Researcher: The target is a type II toxin-antitoxin system VapC family toxin from the TACK group.

Target sequence: MILVDTDALIDSLREGKRLGDAISVLTALEYLRGISEEEREEAKRLLEESFDIIGLDNSVILKYCELYEKLRSRGEIVSDADLIIGATAIAKKMKLLTRNYKHFEKLEKYGLILEK

Starting nanobody, numbered sequentially along the chain: QVQLVESGGGMVQPGGSLRLSCAASGFDFENFVMSWVRRAPGKGPEWVSTIKVPGNRANYADSVKGRFTISRDNAKNTLYLQMNSLKPEDTALYYCAARSLADLKTHWGQGTQVTVSS

Backbone model:
Amino acid sequence: MILVDTDALIDSLREGKRLGDAISVLTALEYLRGISEEEREEAKRLLEESFDIIGLDNSVILKYCELYEKLRSRGEIVSDADLIIGATAIAKKMKLLTRNYKHFEKLEKYGLILEK
Amino acid sequence: QVQLVESGGGMVQPGGSLRLSCAASGFDFENFVMSWVRRAPGKGPEWVSTIKVPGNRANYADSVKGRFTISRDNAKNTLYLQMNSLKPEDTALYYCAARSLADLKTHWGQGTQVTVSS
């Protein structure tokens, strides 16, 4: 299964495509906040029908904390948004589809697999 | 351009079965949410079933749960509706619908008639 980050989702939709199987709830929030109020309910319903939307359950939360501690101990910086998305992919054993390889490459040594 | 062509409708006795097909072209079929909607005589449109993109998960209207099965074949760009244990109340024109996040529009086929009567 393939988890899609926010930028990859938006870019693929601009090209008239839907790539991947799942998104983080964070990606759903970032996508929907950019949709007009009039269209947001329909867009949300269609997003839910097009992707598995992965919430912050126990496995994702614990993975986030583990990665945060590991990155901090090595002086490595990743935004909370990217860390949540990476933790989701690792915890759910999904490949991550992203156009921001440099944001996520630090997580490959902790089990993140990038989709190519 | 999006094209949807339904087929497989016909006349059947109560308790019988039919399999509807919707042939799709002009878009990336596997990336669209596909649905069946029906219109009975004298009624407005009634949603029947939707098949989601990931995992081929399906939702059904309560009136058809357990009797109808939606499926898709992405290699053939075809949506199906297997209808079992048909009732006279299932008599309707059945439409295939396609939706995507890219344009937020619903695309419709022409419909195929299903008639269930003794």

Modeller: All structures and binding effects here are computed rather than measured.

Researcher: The first round is K52H, in the binder's CDR2. What happens?

Modeller: The starting design has no reliable pose, so the contacts of Lys52 are unknown. Predicted affinity increases, and the mutation is kept. His52 rests against target Glu49, where a compact ring may fit better than a long, flexible chain.

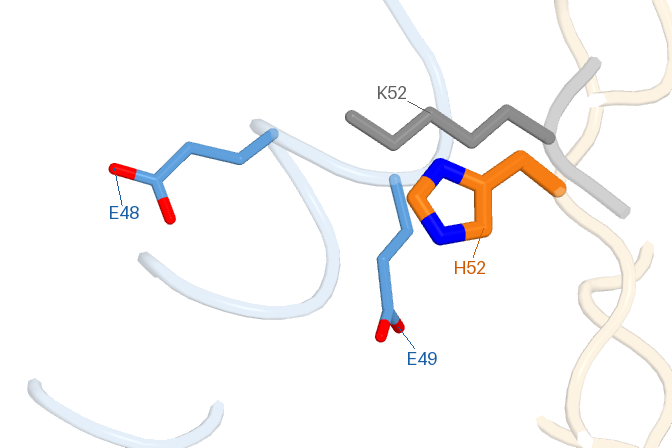
K52H is shown near target Glu48 and Glu49, with the old side chain gray, the new one orange and target residues blue. The close-ups each come from a single predicted structure, whose polar contacts are dashed; the description keeps to bonds found in a majority of the models.

Researcher: What about P54N, in the same loop?

Modeller: Pro54 lies against target Ser50 and Phe51. Predicted binding is essentially unchanged, so proline stays. Asn54 makes no lasting contact, and binder Leu104 leaves target Glu39. New hydrogen bonds from binder His52 and Arg57 to the target backbone may compensate.

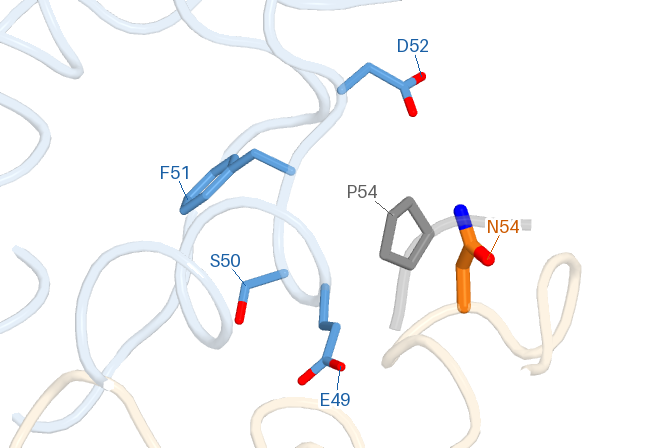
P54N is shown with target Glu49, Ser50, Phe51 and Asp52.

Researcher: And T50N in CDR2 with L101Y in CDR3?

Modeller: Thr50 grazes target Glu49, while Leu101 nestles among target Leu13, Tyr31, Leu46, Leu47 and Phe51. The pair is strongly disfavored by the calculation, and no reliable pose emerges. Tyrosine may be too large for that hydrophobic patch, though either mutation could be responsible.

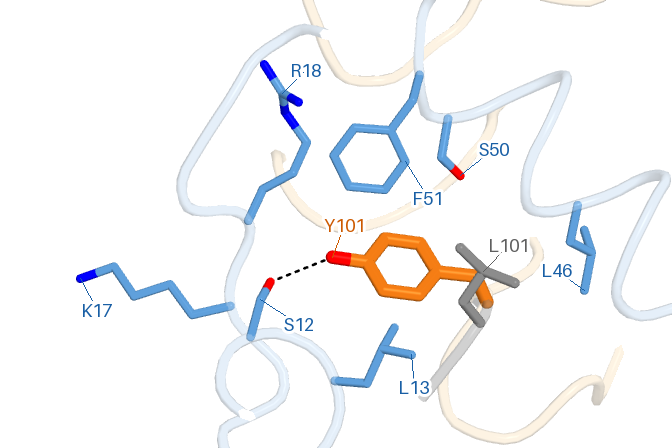
L101Y is shown with target residues including Leu13, Leu46 and Phe51.

Researcher: How do E30D in CDR1 and V53R in CDR2 fare?

Modeller: Glu30 has no stable contact; Val53 touches target Ser50 and shares a backbone hydrogen bond with target Glu49. Predicted binding is improved, and both are carried forward. Arg53 retains those contacts, adds packing with target Leu19 and hydrogen bonds to the backbone of target Gly20 and Ser50. Binder Asn31 also meets Leu19. Asp30 has no steady partner, so arginine's reach is a plausible explanation, but the two mutations are not separated.

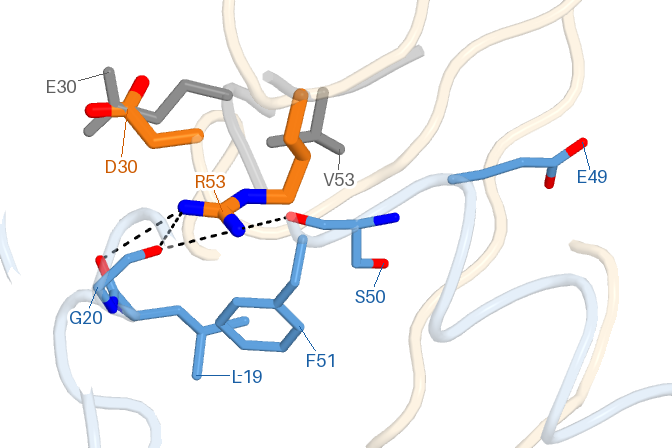
V53R and E30D are shown with target Leu19, Gly20, Glu49, Ser50 and Phe51.

Researcher: What does P54V do on that background?

Modeller: Pro54 now only brushes target Glu49 and Ser50. Predicted affinity decreases. Val54 has no lasting contact, although binder His52 gains a hydrogen bond to the target Glu49 backbone. A branched residue may suit the loop's shape less well.

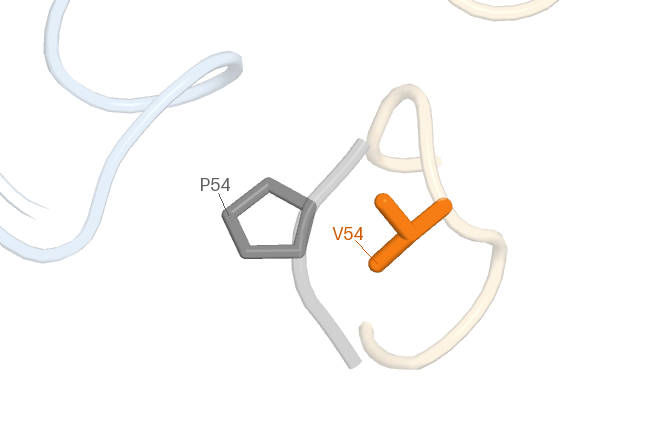
P54V is shown with the old binder laid onto the new pose and no target residue close enough to draw.

Researcher: What about R99K in CDR3?

Modeller: Arg99 forms salt bridges with target Glu42 and Glu49, lies against Leu46 and sits near the target's like-charged Arg45. Lysine underperforms in silico. It keeps the Glu42 bridge and the Leu46 contact but loses Glu49, suggesting that arginine's broader charged group is better at spanning both acids.

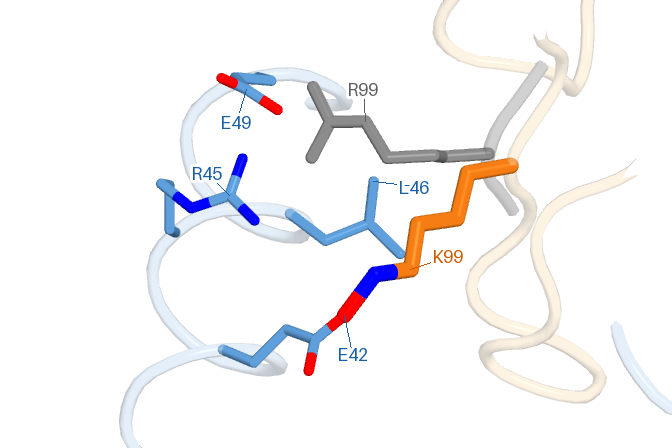
R99K is shown with target Glu42, Arg45, Leu46 and Glu49.

Researcher: And P54I together with A102R in CDR3?

Modeller: Pro54 lightly touches target Glu49 and Ser50, and Ala102 grazes target Leu13. The pair is expected to reduce affinity. Ile54 finds no steady partner, and Arg102 only skims target Leu13, Arg14 and Gly16. Binder His52 actually gains hydrogen bonds to the target backbone, so the contacts do not readily explain the loss.

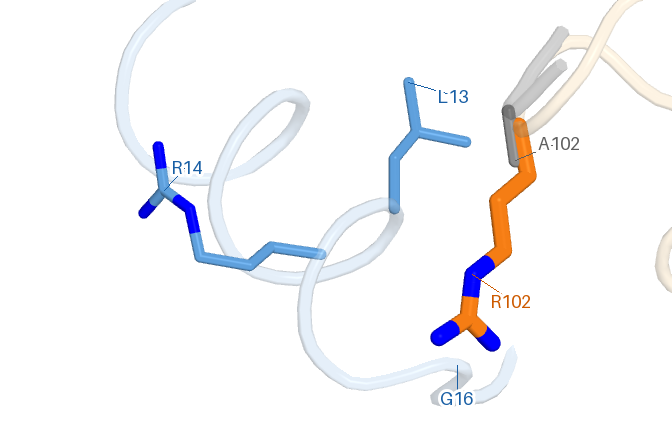
A102R is shown with target Leu13, Arg14 and Gly16.

Researcher: How does A102V do alone?

Modeller: Ala102 starts with that marginal contact to target Leu13. Predicted binding is reduced. Valine touches Leu13 just as lightly, which leaves the cause unclear; the loop may prefer a small residue here.

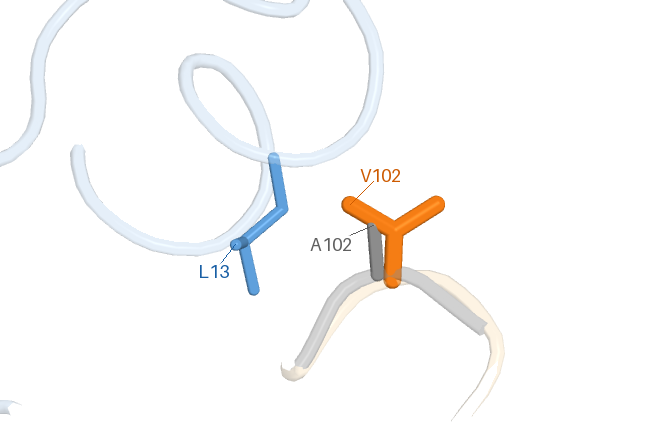
A102V is shown beside target Leu13.

Researcher: What happens with V33Y in CDR1?

Modeller: Val33 sits against target Leu46 and Glu49. Predicted affinity decreases sharply, and the binder cannot be placed with confidence. There is probably too little room for an aromatic ring.

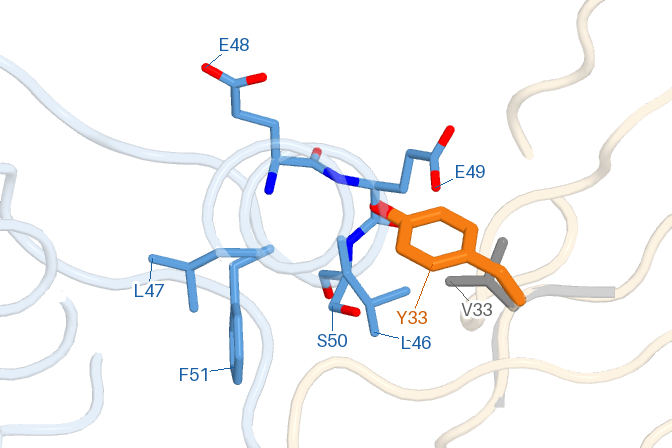
V33Y is laid onto the earlier design's pose, beside target Leu46 through Phe51.

Researcher: And D28L, also in CDR1?

Modeller: Asp28 makes glancing contact with target Gly16 and Arg18. The mutation is expected to enhance affinity and joins K52H, E30D and V53R in the best design so far. Leu28 lies against target Lys17 and Arg18. Both have long hydrocarbon stems beneath their charges, which may offer leucine a useful nonpolar surface.

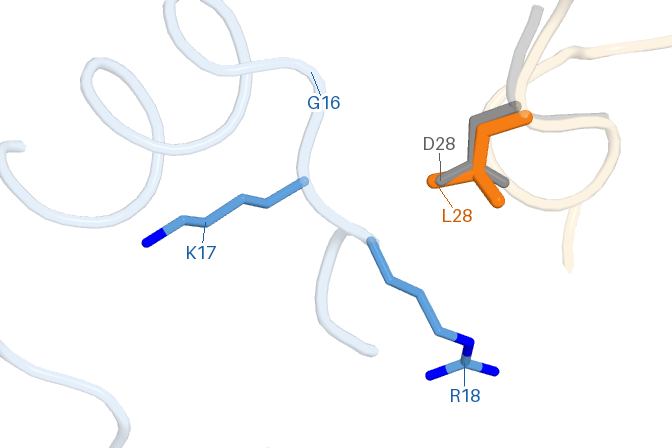
D28L is shown with target Gly16, Lys17 and Arg18.

Researcher: What does P54V do with Leu28 in place?

Modeller: Pro54 has no persistent target contact in this design. Valine is disfavored by the calculation again. It grazes target Asp21 and binder His52 gains contacts, but binder Arg53 loses a hydrogen bond it now makes to the target Leu19 backbone. Proline may help by positioning its neighbor.

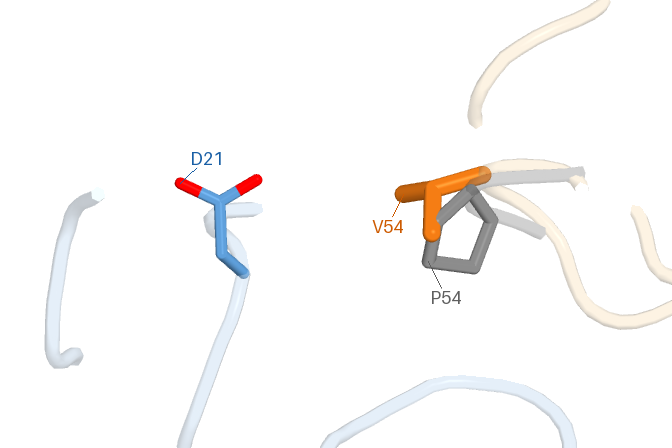
P54V is shown beside target Asp21.

Researcher: What about R99T with L101D?

Modeller: Arg99 bridges target Glu42 and Glu49, and Leu101 occupies the target's hydrophobic patch. Predicted binding is greatly reduced, with no dependable pose. Threonine cannot form salt bridges and aspartate is costly to bury, so both may contribute.

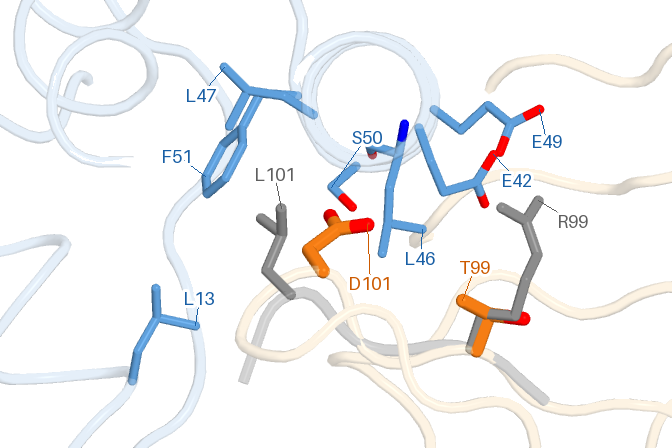
L101D and R99T are laid onto the earlier design's pose, near target residues including Leu13, Glu42, Leu46 and Glu49.

Researcher: And L101R by itself?

Modeller: Leu101 contacts target Leu13, Tyr31, Leu46, Leu47 and Phe51. Arginine underperforms badly in silico, leaving the pose uncertain. This round isolates the position, and together with the tyrosine and aspartate variants it suggests that the patch prefers a nonpolar side chain of moderate size.

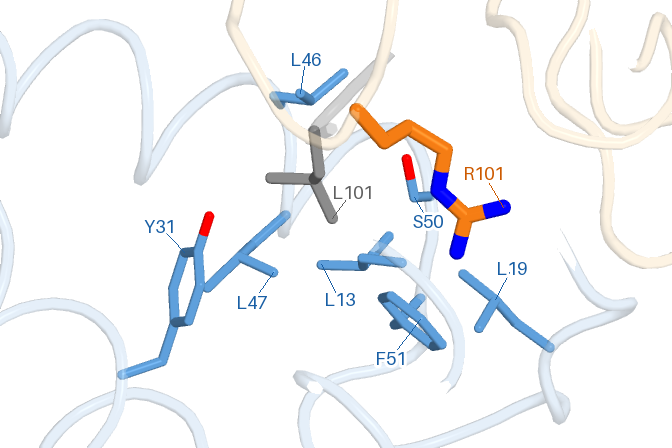
L101R is shown with target residues including Leu13, Tyr31, Leu46, Leu47 and Phe51.

Researcher: How does R53Y fare?

Modeller: Arg53 hydrogen bonds to the backbone of target Leu19, Gly20 and Ser50, and pairs its own backbone with that of target Glu49. Predicted affinity falls steeply. Tyr53 instead packs against and hydrogen bonds to target Arg18, while binder Asp30 loses the salt bridge it has by now formed with that residue. Binder His52 gains a bond to the target backbone, but a single hydroxyl probably cannot replace arginine's several donors.

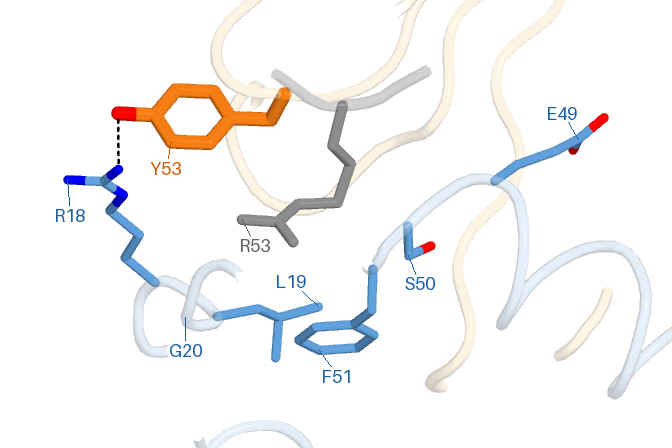
R53Y is shown with target Arg18 through Gly20 and Glu49 through Phe51.

Researcher: What about R53A with R99F?

Modeller: Arg53 holds the target backbone, while Arg99 pairs with target Glu42 and Glu49. The calculation strongly disfavors the combination and gives no trustworthy pose. Neither new side chain carries a charge or donates hydrogen bonds, so two polar anchors are probably lost together.

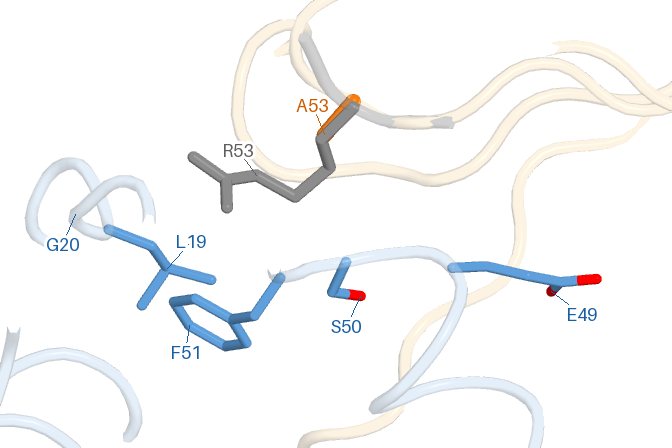
R53A is laid onto the earlier design's pose, near target Leu19, Gly20 and Glu49 through Phe51.

Researcher: And N31Y in CDR1 with R99T?

Modeller: Binder Asn31 hydrogen bonds to the backbone of target Lys17 and Leu19 and rests on Arg18 and Leu19; Arg99 makes its two salt bridges. The pair is expected to reduce affinity greatly. No pose is reliable enough to read. Tyrosine may disrupt the backbone bonding, but losing Arg99 could be enough by itself.

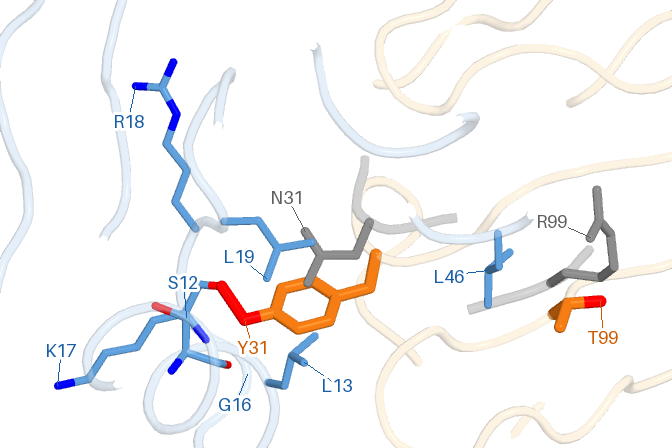
N31Y and R99T are shown with target residues including Lys17, Arg18, Leu19 and Leu46.

Researcher: What happens with D30S and R53A?

Modeller: Asp30 forms a salt bridge with target Arg18, and Arg53 links the target's Leu19 loop to the helix carrying Ser50. Predicted binding is much reduced. Ser30 only grazes Arg18, Ala53 hardly reaches target Glu49 and Ser50, and binder Asn31 loses its packing with Arg18. The shorter side chains seem unable to sustain this network, though their shares of the loss are unknown.

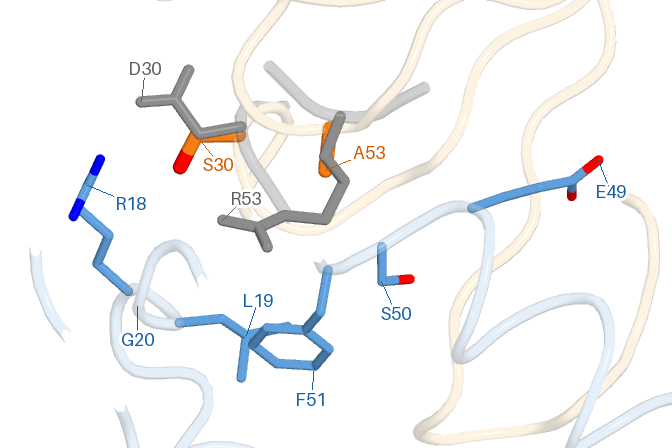
R53A and D30S are shown with target Arg18 through Gly20 and Glu49 through Phe51.

Researcher: And V33N with R53I?

Modeller: Val33 lies against target Leu46 and Glu49, and Arg53 bonds to the target backbone. This variant underperforms by a wide margin in silico and has no dependable pose. Asparagine puts a polar group beside Leu46, and isoleucine lacks side-chain donors; either could explain it.

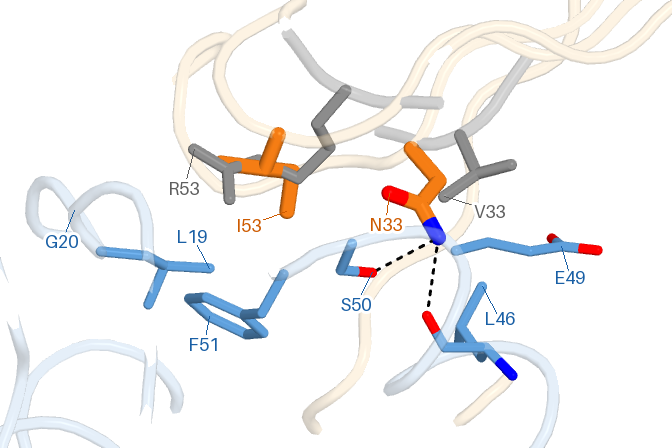
R53I and V33N are shown with target residues including Leu19, Gly20, Leu46 and Glu49.

Researcher: Which design is best overall?

Modeller: The one carrying D28L, E30D, K52H and V53R. Its predicted binding is far better than that of the starting design, with moderate confidence in the modelled interface.

Final sequence: QVQLVESGGGMVQPGGSLRLSCAASGFLFDNFVMSWVRRAPGKGPEWVSTIHRPGNRANYADSVKGRFTISRDNAKNTLYLQMNSLKPEDTALYYCAARSLADLKTHWGQGTQVTVSS

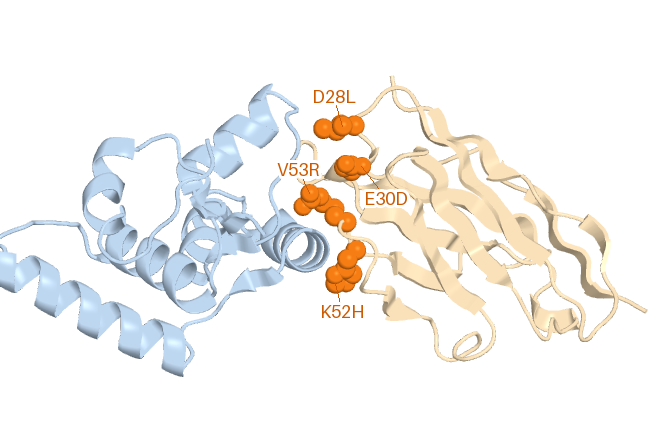
The final complex is shown with the target pale blue, the binder pale orange and side chains that differ from the start as orange spheres.

Researcher: What does this target want from a binder?

Modeller: The predictions favor a hydrophobic anchor supported by two arginines. Binder Leu101 fills the patch formed by target Leu13, Tyr31, Leu46, Leu47 and Phe51. Binder Arg53 donates hydrogen bonds to the target backbone at Leu19, Gly20 and Ser50, and binder Arg99 spans target Glu42 and Glu49, where even lysine falls short.

Around these, they favor binder Leu28 against target Lys17 and Arg18, a compact Val33 beside target Leu46, and His52 on target Glu49. Binder Asp30 and Asn31 add polar contacts to the target's Arg18 loop, though neither is tested alone. In the binder, the predictions argue against charge at 101, a bulky ring at 33, replacing either arginine, valine or isoleucine at 54, and enlarging Ala102.